The binder covers a patch of β-strands, with neighbouring loops and part of a helix, on the alpha subunit of Enterococcus phenylalanyl-tRNA synthetase. This surface mixes tyrosines and aliphatic side chains with charged groups. All structures and binding effects described here are computed, and none has been measured.

The target sequence, which may be a single domain, is: MGEEYIKKIYFIEETQNIEGSYVEVKTLFVYEDKEKAFLTFQNLSKKRTPFFGLILSEYKIKASESYFYQLLKRWAHLPADFYRTMTILNYQTLAEIKM

The starting binder is a nanobody (VHH): QVQLVESGGGLVQPGGSLRLSCAASGSISRNSIMGWYRQAPGKQRELVAHITRDGTTNYADSVKGRFTISRDNAKNTVYLQMNSLKPEDTAVYYCNEGDLPFPDEDGKKRIFYFSWGQGTQVTVSS

The two are predicted to dock like this:
Amino acid sequence: MGEEYIKKIYFIEETQNIEGSYVEVKTLFVYEDKEKAFLTFQNLSKKRTPFFGLILSEYKIKASESYFYQLLKRWAHLPADFYRTMTILNYQTLAEIKM
Amino acid sequence: QVQLVESGGGLVQPGGSLRLSCAASGSISRNSIMGWYRQAPGKQRELVAHITRDGTTNYADSVKGRFTISRDNAKNTVYLQMNSLKPEDTAVYYCNEGDLPFPDEDGKKRIFYFSWGQGTQVTVSS
């Protein structure tokens, strides 16, 4: 068993509203650096049409260093359900553009 | 990967009933949410109903009181009981599966959809 640490990781997610205050979420980018995530979010928000929402999310996860590195560098090559492999402690919205 | 097999569609008269089933195979998480969307010709796909693993349901306003979603976790199967069917309910009905890992700190209920069925036709006509 590898040692696990609490890590913060930043997701830029495309959103669509669903009835009952549900939001469908799809990952666009993953960052370790909060400021890089904000910069990308701002750039994307300037280019987006109003068909989809955009969320910058902070996830707090418990992960080994090797898992964290795999997530950061290779998330686009993981199966679509890679979220099921994450040990998520919590998450929150840092910035949002609603549809 | 989760595979979804839908059944139960068909042709019924207005006021009739149908029961749709969707069996999931593969690895289903404890945060699983399963449900039904429908798409009529020339229309966008819309939510019909979904249900969490613990049984919390959500329905489109257009089907409330007429449709009931239920779930058998042991069989990984979701059911949609459709009563008092109207011509407006005519559509292809798609089963889906995803995760609702937990509400965020802002209270939004995020869903990550992973799997969709091939669809089953429901036609309500005289």
């Amino acid at each position: 068993m590898g040692e696990e640490y609490i890590k913060k990781i930043y997701f830029i997610e495309e959103t669509q509203n669903i009835e009952g205050s549900y939001v469908e979420v799809k990952t666009l980018f993953v960052y370790e650096d909060k400021e890089k995530a904000f910069l990308t979010f701002q750039n994307l928000s300037k280019k987006r049409t109003p068909f989809f929402g955009l969320i910058l999310s902070e996830y707090k996860i418990k992960a080994s260093e090797s898992y964290f590195y795999q997530l950061l560098k290779r998330w686009a090559h993981l199966p679509a359900d890679f979220y099921r492999t994450m040990t998520i402690l919590n998450y929150q919205t840092l910035a949002e553009i609603k549809m | 990967q989760v595979q979804l097999v839908e059944s139960g569609g068909g042709l019924v008269q207005p006021g009739g009933s149908l029961r749709l089933s969707c069996a999931a195979s593969g690895s289903i998480s404890r945060n699983s949410i399963m449900g039904w969307y429908r798409q009529a010709p020339g229309k966008q796909r819309e939510l019909v109903a979904h249900i969490t693993r613990d049984g919390t349901t959500n329905y489109a306003d257009s089907v409330k009181g007429r449709f009931t979603i239920s779930r058998d976790n042991a069989k990984n199967t979701v059911y949609l009981q459709m009563n008092s069917l109207k011509p407006e309910d005519t559509a292809v009905y798609y089963c889906n599966e995803g995760d609702l890992p937990f509400p965020d700190e802002d209270g939004k209920k995020r869903i990550f959809y992973f799997s969709w069925g091939q669809g089953t036709q429901v036609t309500v006509s005289s």

Numbering runs sequentially along each chain and follows no antibody scheme. Each trial mutates the baseline, meaning the best binder so far, and is compared with it.

Trial 1 combines p.Ser29Asp in CDR1 with p.Leu100Tyr in CDR3, and predicted affinity is lower. In the baseline, Ser29 rests against target Arg84 and Leu100 against target Tyr22. An acid beside arginine and a ring beside tyrosine both look reasonable, but the variant cannot be placed reliably, so the cause is unclear. Neither mutation is kept.

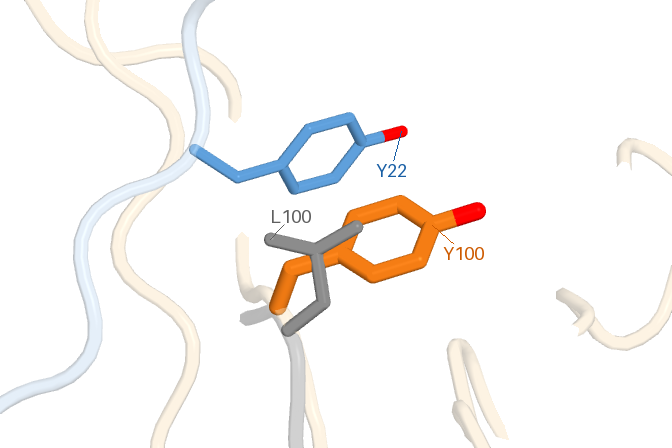
The p.Leu100Tyr site with target Tyr22; close-ups show the old side chain in gray, the new one in orange and target residues in blue. These views use one predicted model apiece and draw its polar contacts as dashes; the text follows the consensus of the predictions, so the two can differ.

Trial 2 makes p.Phe114Gln in CDR3, and the modelled interaction gets weaker. Phe114 lies against target Ala80, Asp81 and Arg84. No dependable binding geometry emerges for the variant, but a flexible, polar amide probably covers this patch less well than a flat ring. Phe114 stays.

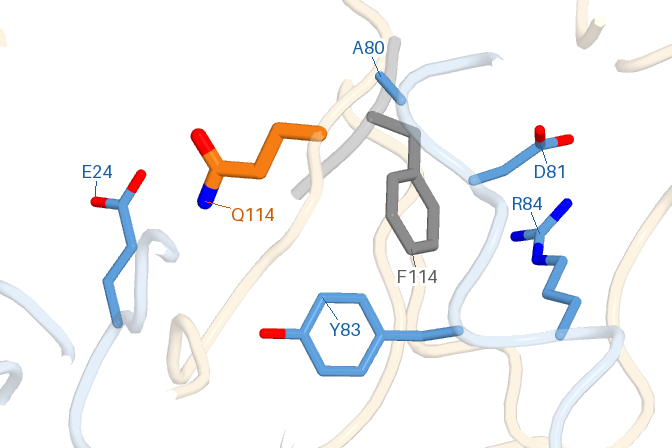
The p.Phe114Gln variant overlaid on the earlier pose, near target Ala80, Asp81 and Arg84.

Trial 3 introduces p.Lys108Arg in CDR3, and the modelled interface improves. Lysine forms a salt bridge with target Glu96. Arginine keeps it and also leans on target Val23, suggesting that its longer side chain can serve both partners. Elsewhere, binder Tyr37 gains contact with target Glu24, and binder Arg110 with target Ile55. Binder Asp99 loses its packing and salt bridge with target Arg84, and binder Glu105 its hydrogen bond to target Asn90. Arg108 joins the baseline.

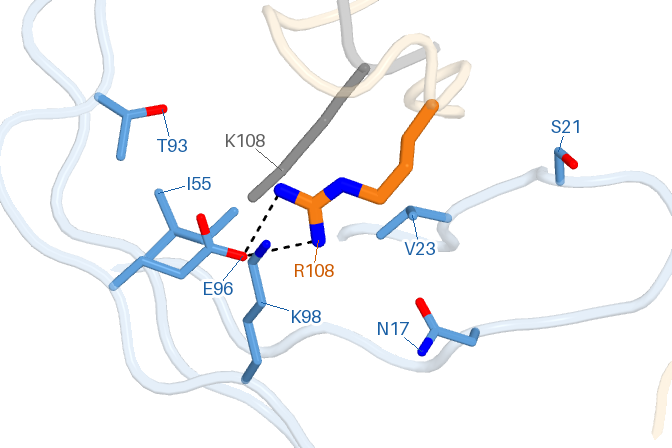
The p.Lys108Arg site with target Val23, Glu96 and Lys98.

Trial 4 pairs p.Phe102Asp with p.Tyr113Arg in CDR3, and predicted affinity is much lower. Phe102 touches target Tyr91 and hydrogen-bonds to it through the backbone, while Tyr113 lies against target Glu24. Trading both rings for charges may remove useful packing, although the variant gives no trustworthy complex to check. Both mutations are dropped.

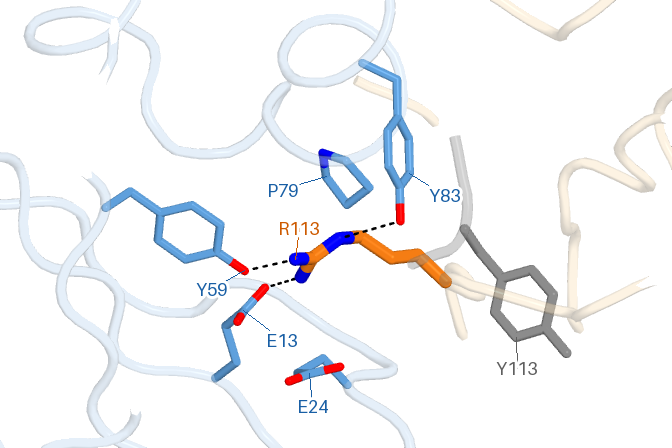
The p.Tyr113Arg site with target Glu13, Glu24 and Tyr83.

Trial 5 applies p.Asn58Lys in CDR2 and the reversion p.Arg108Lys, and the modelled interface deteriorates sharply. Asn58 hydrogen-bonds to the backbone of target Glu19 and nestles against that residue and target Tyr22. Lysine may be too long for this fit, and the reversion undoes an earlier gain. The variant's placement is uncertain and the effects cannot be separated. The baseline stands.

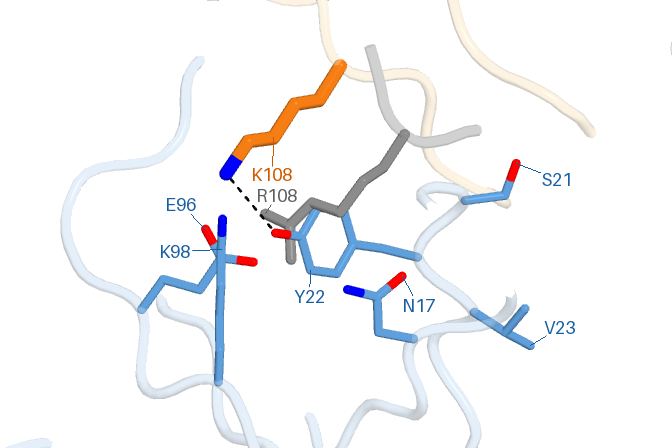
The p.Arg108Lys site with target Val23 and Glu96.

Trial 6 brings together p.Ile33Arg in CDR1 and p.Ile111Val in CDR3, and the result is expected to be a far weaker binder. Ile33 only grazes target Tyr22. Ile111 sits against that ring and pairs its backbone with target Val23 and Val25. Valine could offer less packing, or arginine could crowd the site, but no reliable model distinguishes these possibilities. Both isoleucines remain.

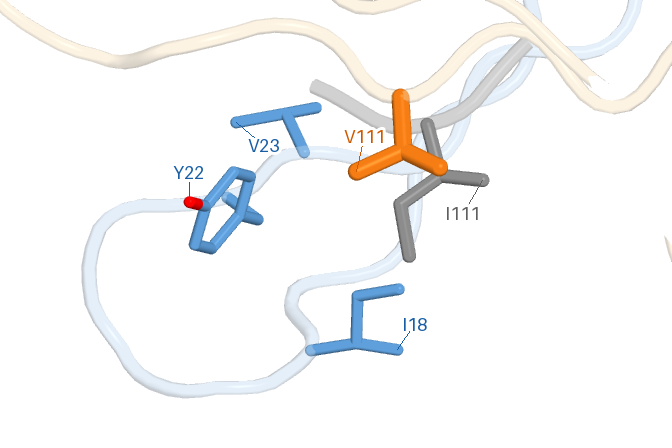
The p.Ile111Val site with target Ile18, Tyr22 and Val23.

Trial 7 makes p.Glu97Gln in CDR3, and the modelled interaction gets much weaker. Glu97 forms a salt bridge with target Arg84, and the variant finds no convincing way to sit on the target. Glutamine preserves size while removing charge, which points to the charge as the useful feature. Glu97 is retained.

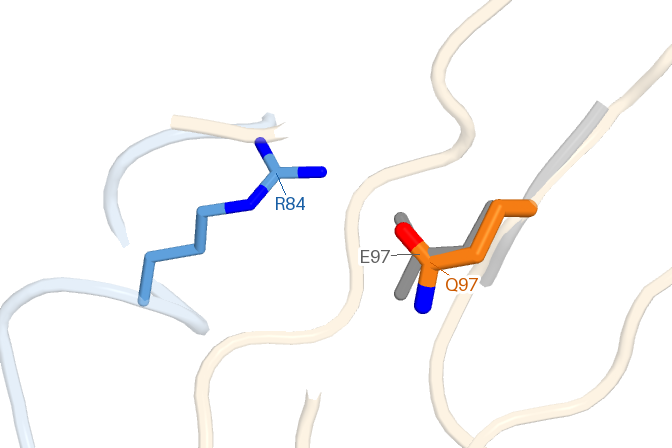
The p.Glu97Gln variant overlaid on the earlier pose, beside target Arg84.

Trial 8 combines p.Tyr59Phe in CDR2 with p.Arg110Asp in CDR3, and predicted affinity is far lower. Binder Tyr59 just brushes target Glu19. Arg110 forms a salt bridge with target Glu13, hydrogen-bonds to target Ser57 and Thr93, and lies against target Val25, Ile55 and Tyr91. Its loss is the likelier cause, though a double mutation without a clear structure cannot establish that. Neither is adopted.

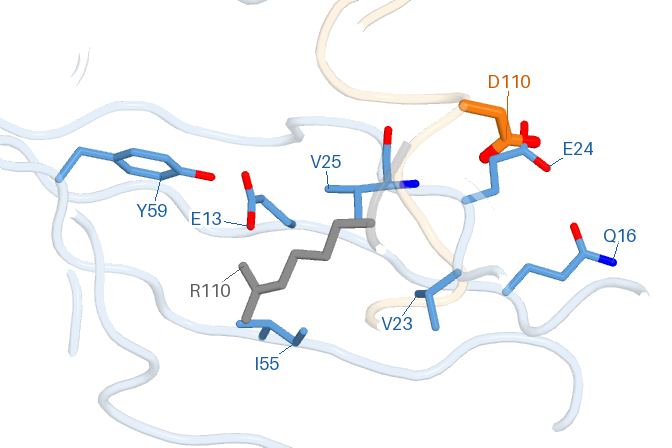
The p.Arg110Asp site overlaid on the earlier pose, with target Glu13, Val25 and Ile55.

Trial 9 tests p.Arg110Leu alone, and the modelled interface deteriorates greatly. Leucine could in principle meet target Val25 and Ile55, but it cannot replace the salt bridge or side-chain hydrogen bonds. The complex becomes poorly defined, suggesting that hydrophobic character is insufficient here. Arginine stays.

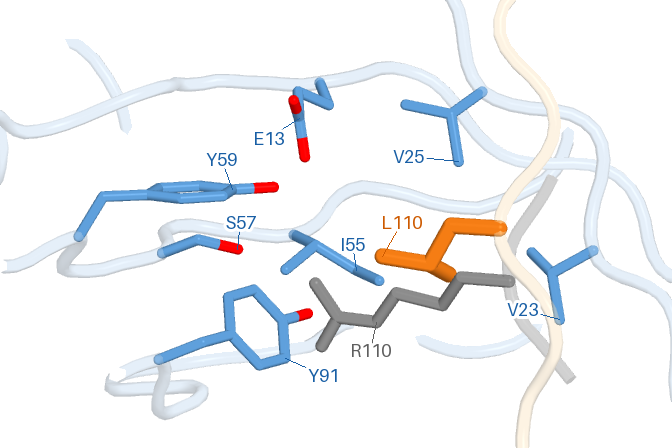
The p.Arg110Leu site with target Glu13, Val25, Ile55 and Ser57.

Trial 10 introduces p.Arg110Glu, and this variant is expected to be a much weaker binder. Its position on the target is unresolved, but in the baseline geometry the new acid would face target Glu13, plausibly turning attraction into repulsion. The baseline is unchanged.

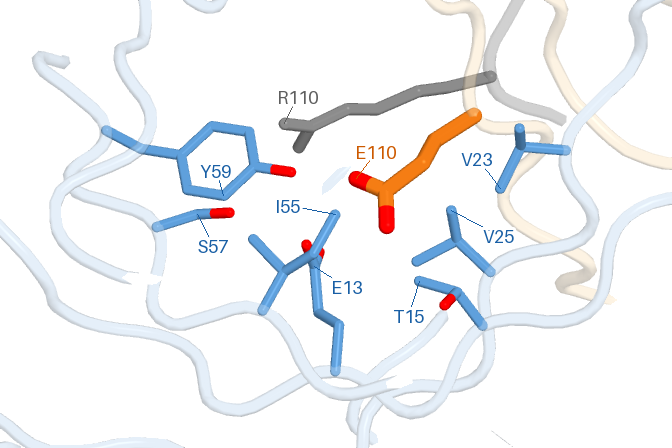
The p.Arg110Glu variant overlaid on the earlier pose, with target Glu13, Val25 and Ser57.

Trial 11 pairs p.Leu100Ile with p.Asp104Glu in CDR3, and predicted affinity is higher. Ile100 rests on target Tyr22 as leucine does. Asp104 has only marginal contact with target Tyr91, and Glu104 has no consistent partner in this model. The contacts do not explain the gain, and neither mutation can be credited alone. Both are carried forward.

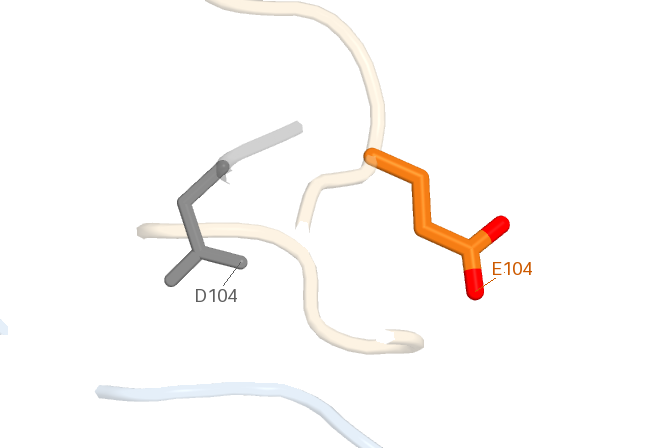
The p.Asp104Glu site, with the old binder overlaid on the new pose and no target residue near enough to draw.

Trial 12 applies p.Gly107Asn and p.Lys109Asn in CDR3, and the modelled interaction gets far weaker. Gly107 skims target Ser21. Lys109 touches target Tyr22 and makes backbone-to-backbone hydrogen bonds with target Ser21 and Val23. The mutations may disturb the loop shape behind this pairing, though the variant's structure is too uncertain to tell. Both are discarded.

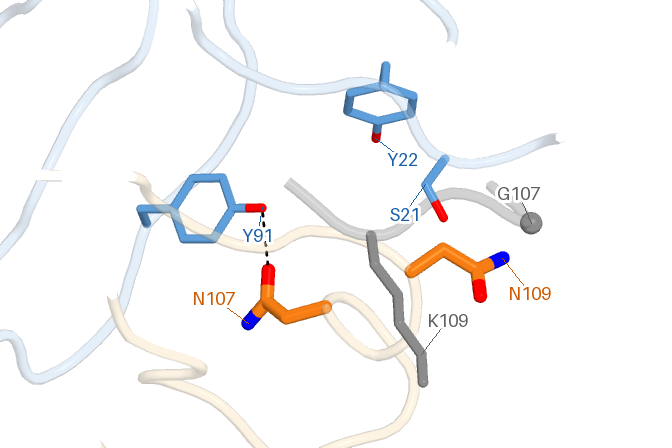
The p.Gly107Asn and p.Lys109Asn sites with target Ser21, Tyr22 and Tyr91.

Trial 13 combines p.Arg108Tyr with p.Arg110Lys, and predicted affinity is much lower. In this baseline, Arg108 contacts target Val23 and Glu96, close to the like charge of target Lys98. Arg110 touches target Val25 and hydrogen-bonds to target Thr93. Tyrosine cannot form a salt bridge, and lysine lacks arginine's broad hydrogen-bonding head. Either could matter, as no credible complex emerges. Both arginines remain.

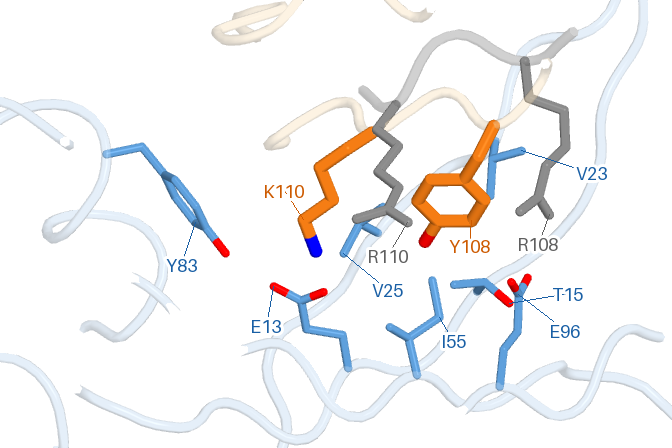
The p.Arg108Tyr and p.Arg110Lys sites overlaid on the earlier pose, with target Glu13, Val23, Val25 and Glu96.

Trial 14 makes p.Pro101Leu and p.Lys109Ser in CDR3, and the modelled interaction gets stronger. Pro101 has no lasting target contact, whereas Leu101 reaches target Ile88 and Tyr91. Ser109 preserves the backbone bonds to target Ser21 and Val23 and the contact with target Tyr22. In the binder's framework, Leu47 gains contact with target Ile18, while Tyr37 loses its hydrogen bond and packing with target Glu24. The added hydrophobic contact is a plausible explanation, but neither mutation is tested alone. Both enter the baseline.

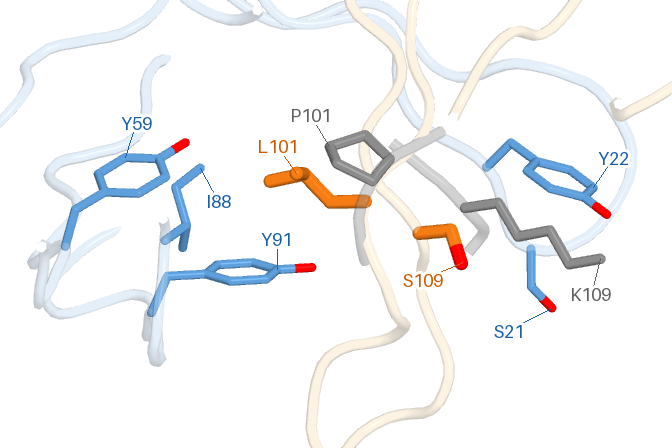
The p.Pro101Leu and p.Lys109Ser sites with target Ser21, Tyr22, Ile88 and Tyr91.

Trial 15 pairs p.Gly98Leu with p.Leu101Val in CDR3, and the modelled interface deteriorates severely. Gly98 lightly touches target Arg84, so leucine may crowd that spot. Valine at 101 may also fall short of target Ile88 and Tyr91. With no well-defined complex, both explanations remain tentative. Neither mutation is kept.

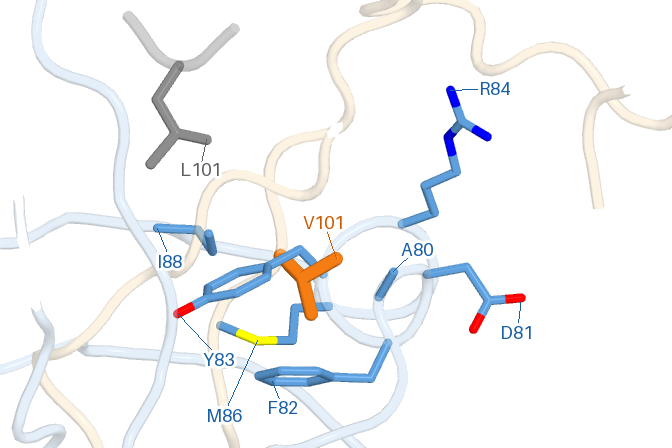
The p.Leu101Val site overlaid on the earlier pose, with target Tyr83, Arg84 and Ile88.

Trial 16 makes the reversions p.Ile100Leu and p.Arg108Lys, and predicted affinity is far lower. Binder residue 100 still meets target Tyr22. Lys108 touches target Ser21 and Val23 and hydrogen-bonds to target Asn17, but the salt bridge to target Glu96 is gone. Binder Glu104 gains contact with target Gln92. Lysine does form that bridge in the starting design, so it may simply hold it less reliably than arginine, and the change at 100 may contribute too. The baseline holds.

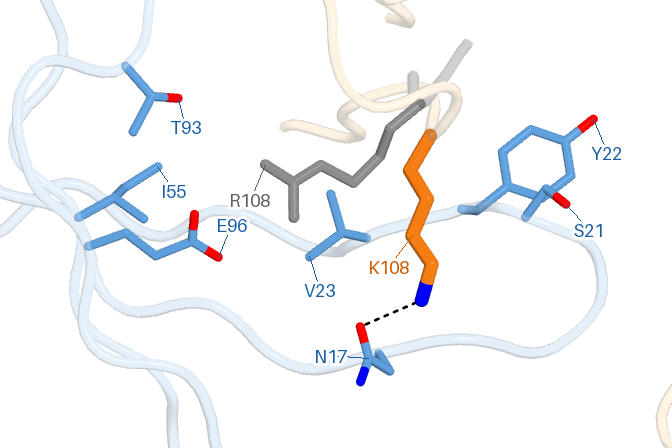
The p.Arg108Lys site with target Asn17, Ser21, Val23 and Glu96.

Trial 17 combines p.His50Tyr in CDR2 with p.Arg110Asp, and the variant is expected to be a far weaker binder. His50 lies against target Tyr22, where a larger ring might not fit. Arg110 has the contacts described in trial 8, plus packing with target Val23 and a hydrogen bond to target Tyr59. The variant has no settled placement, as with every other replacement of Arg110, so the effect of Tyr50 is unknown. Both mutations are dropped.

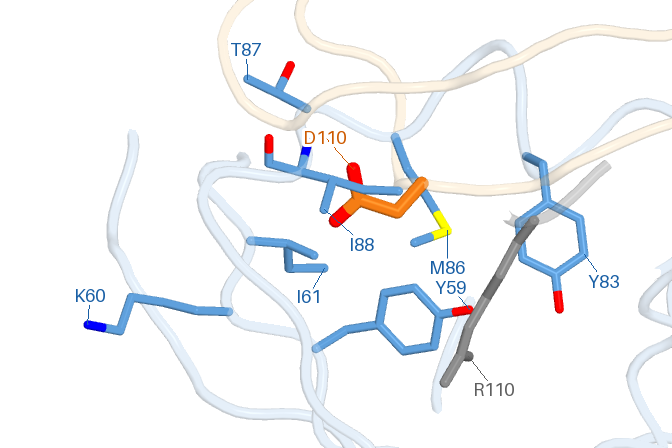
The p.Arg110Asp site overlaid on the earlier pose, with target Tyr59, Tyr83 and Ile88.

Trial 18 applies p.Arg108Leu and p.Phe114Gln, and the modelled interaction gets much weaker. Leu108 touches target Ser21 and Val23 and makes a backbone hydrogen bond to target Tyr91, but cannot pair with target Glu96. Gln114 keeps contact with target Arg84 while losing target Ala80 and Tyr83. Binder Asp99 shifts its packing from target Arg84 to Tyr83, and binder Phe102 loses its backbone bond to target Tyr91. The missing charge and ring probably both contribute, and neither mutation is adopted.

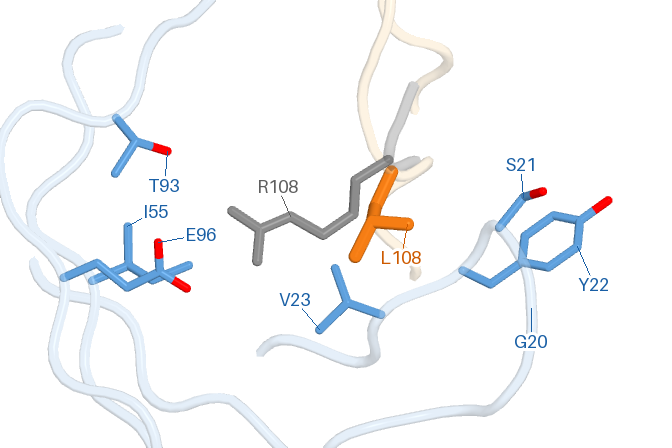
The p.Arg108Leu site with target Ser21, Val23 and Glu96.

The best design is the baseline from trial 14, carrying p.Leu100Ile, p.Pro101Leu, p.Asp104Glu, p.Lys108Arg and p.Lys109Ser. Its predicted affinity is far higher than that of the starting nanobody, and its interface is modelled with confidence. In this complex, binder Glu104 touches target Tyr91 and hydrogen-bonds to target Thr93, though its contacts vary between models.

Its sequence is: QVQLVESGGGLVQPGGSLRLSCAASGSISRNSIMGWYRQAPGKQRELVAHITRDGTTNYADSVKGRFTISRDNAKNTVYLQMNSLKPEDTAVYYCNEGDILFPEEDGRSRIFYFSWGQGTQVTVSS

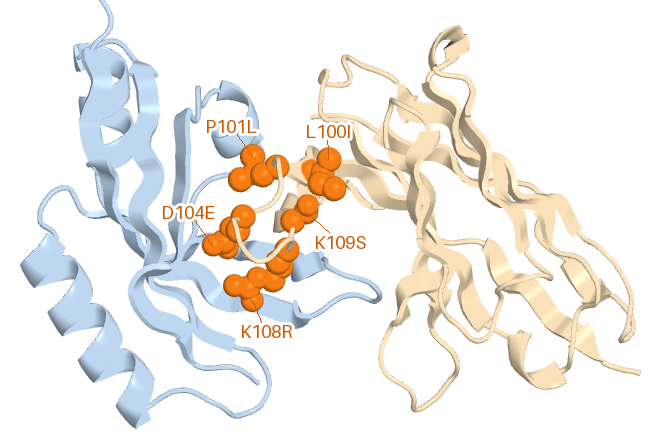
The whole final complex, with the target in pale blue, the binder in pale orange and side chains that differ from the start as orange spheres.

The predictions favor a binder whose CDR3 pairs its backbone, at positions 109 and 111, with target Ser21, Val23 and Val25. A small serine suffices at 109. Around this pairing they favor complementary charges: Arg110 for target Glu13 and the nearby hydroxyl groups, Arg108 for target Glu96, and Glu97 for target Arg84. Single mutations support each of these choices, as well as Phe114 against target Ala80, Tyr83 and Arg84.

With less direct evidence, the predictions favor leucine at 101 against target Ile88 and Tyr91, and Ile100, Ile111, His50 and Asn58 around target Tyr22. They argue against replacing either arginine, neutralizing Glu97, or exchanging interface rings for polar or charged side chains. Enlarging binder Gly98 or Gly107 also looks risky, although each is changed only alongside another mutation.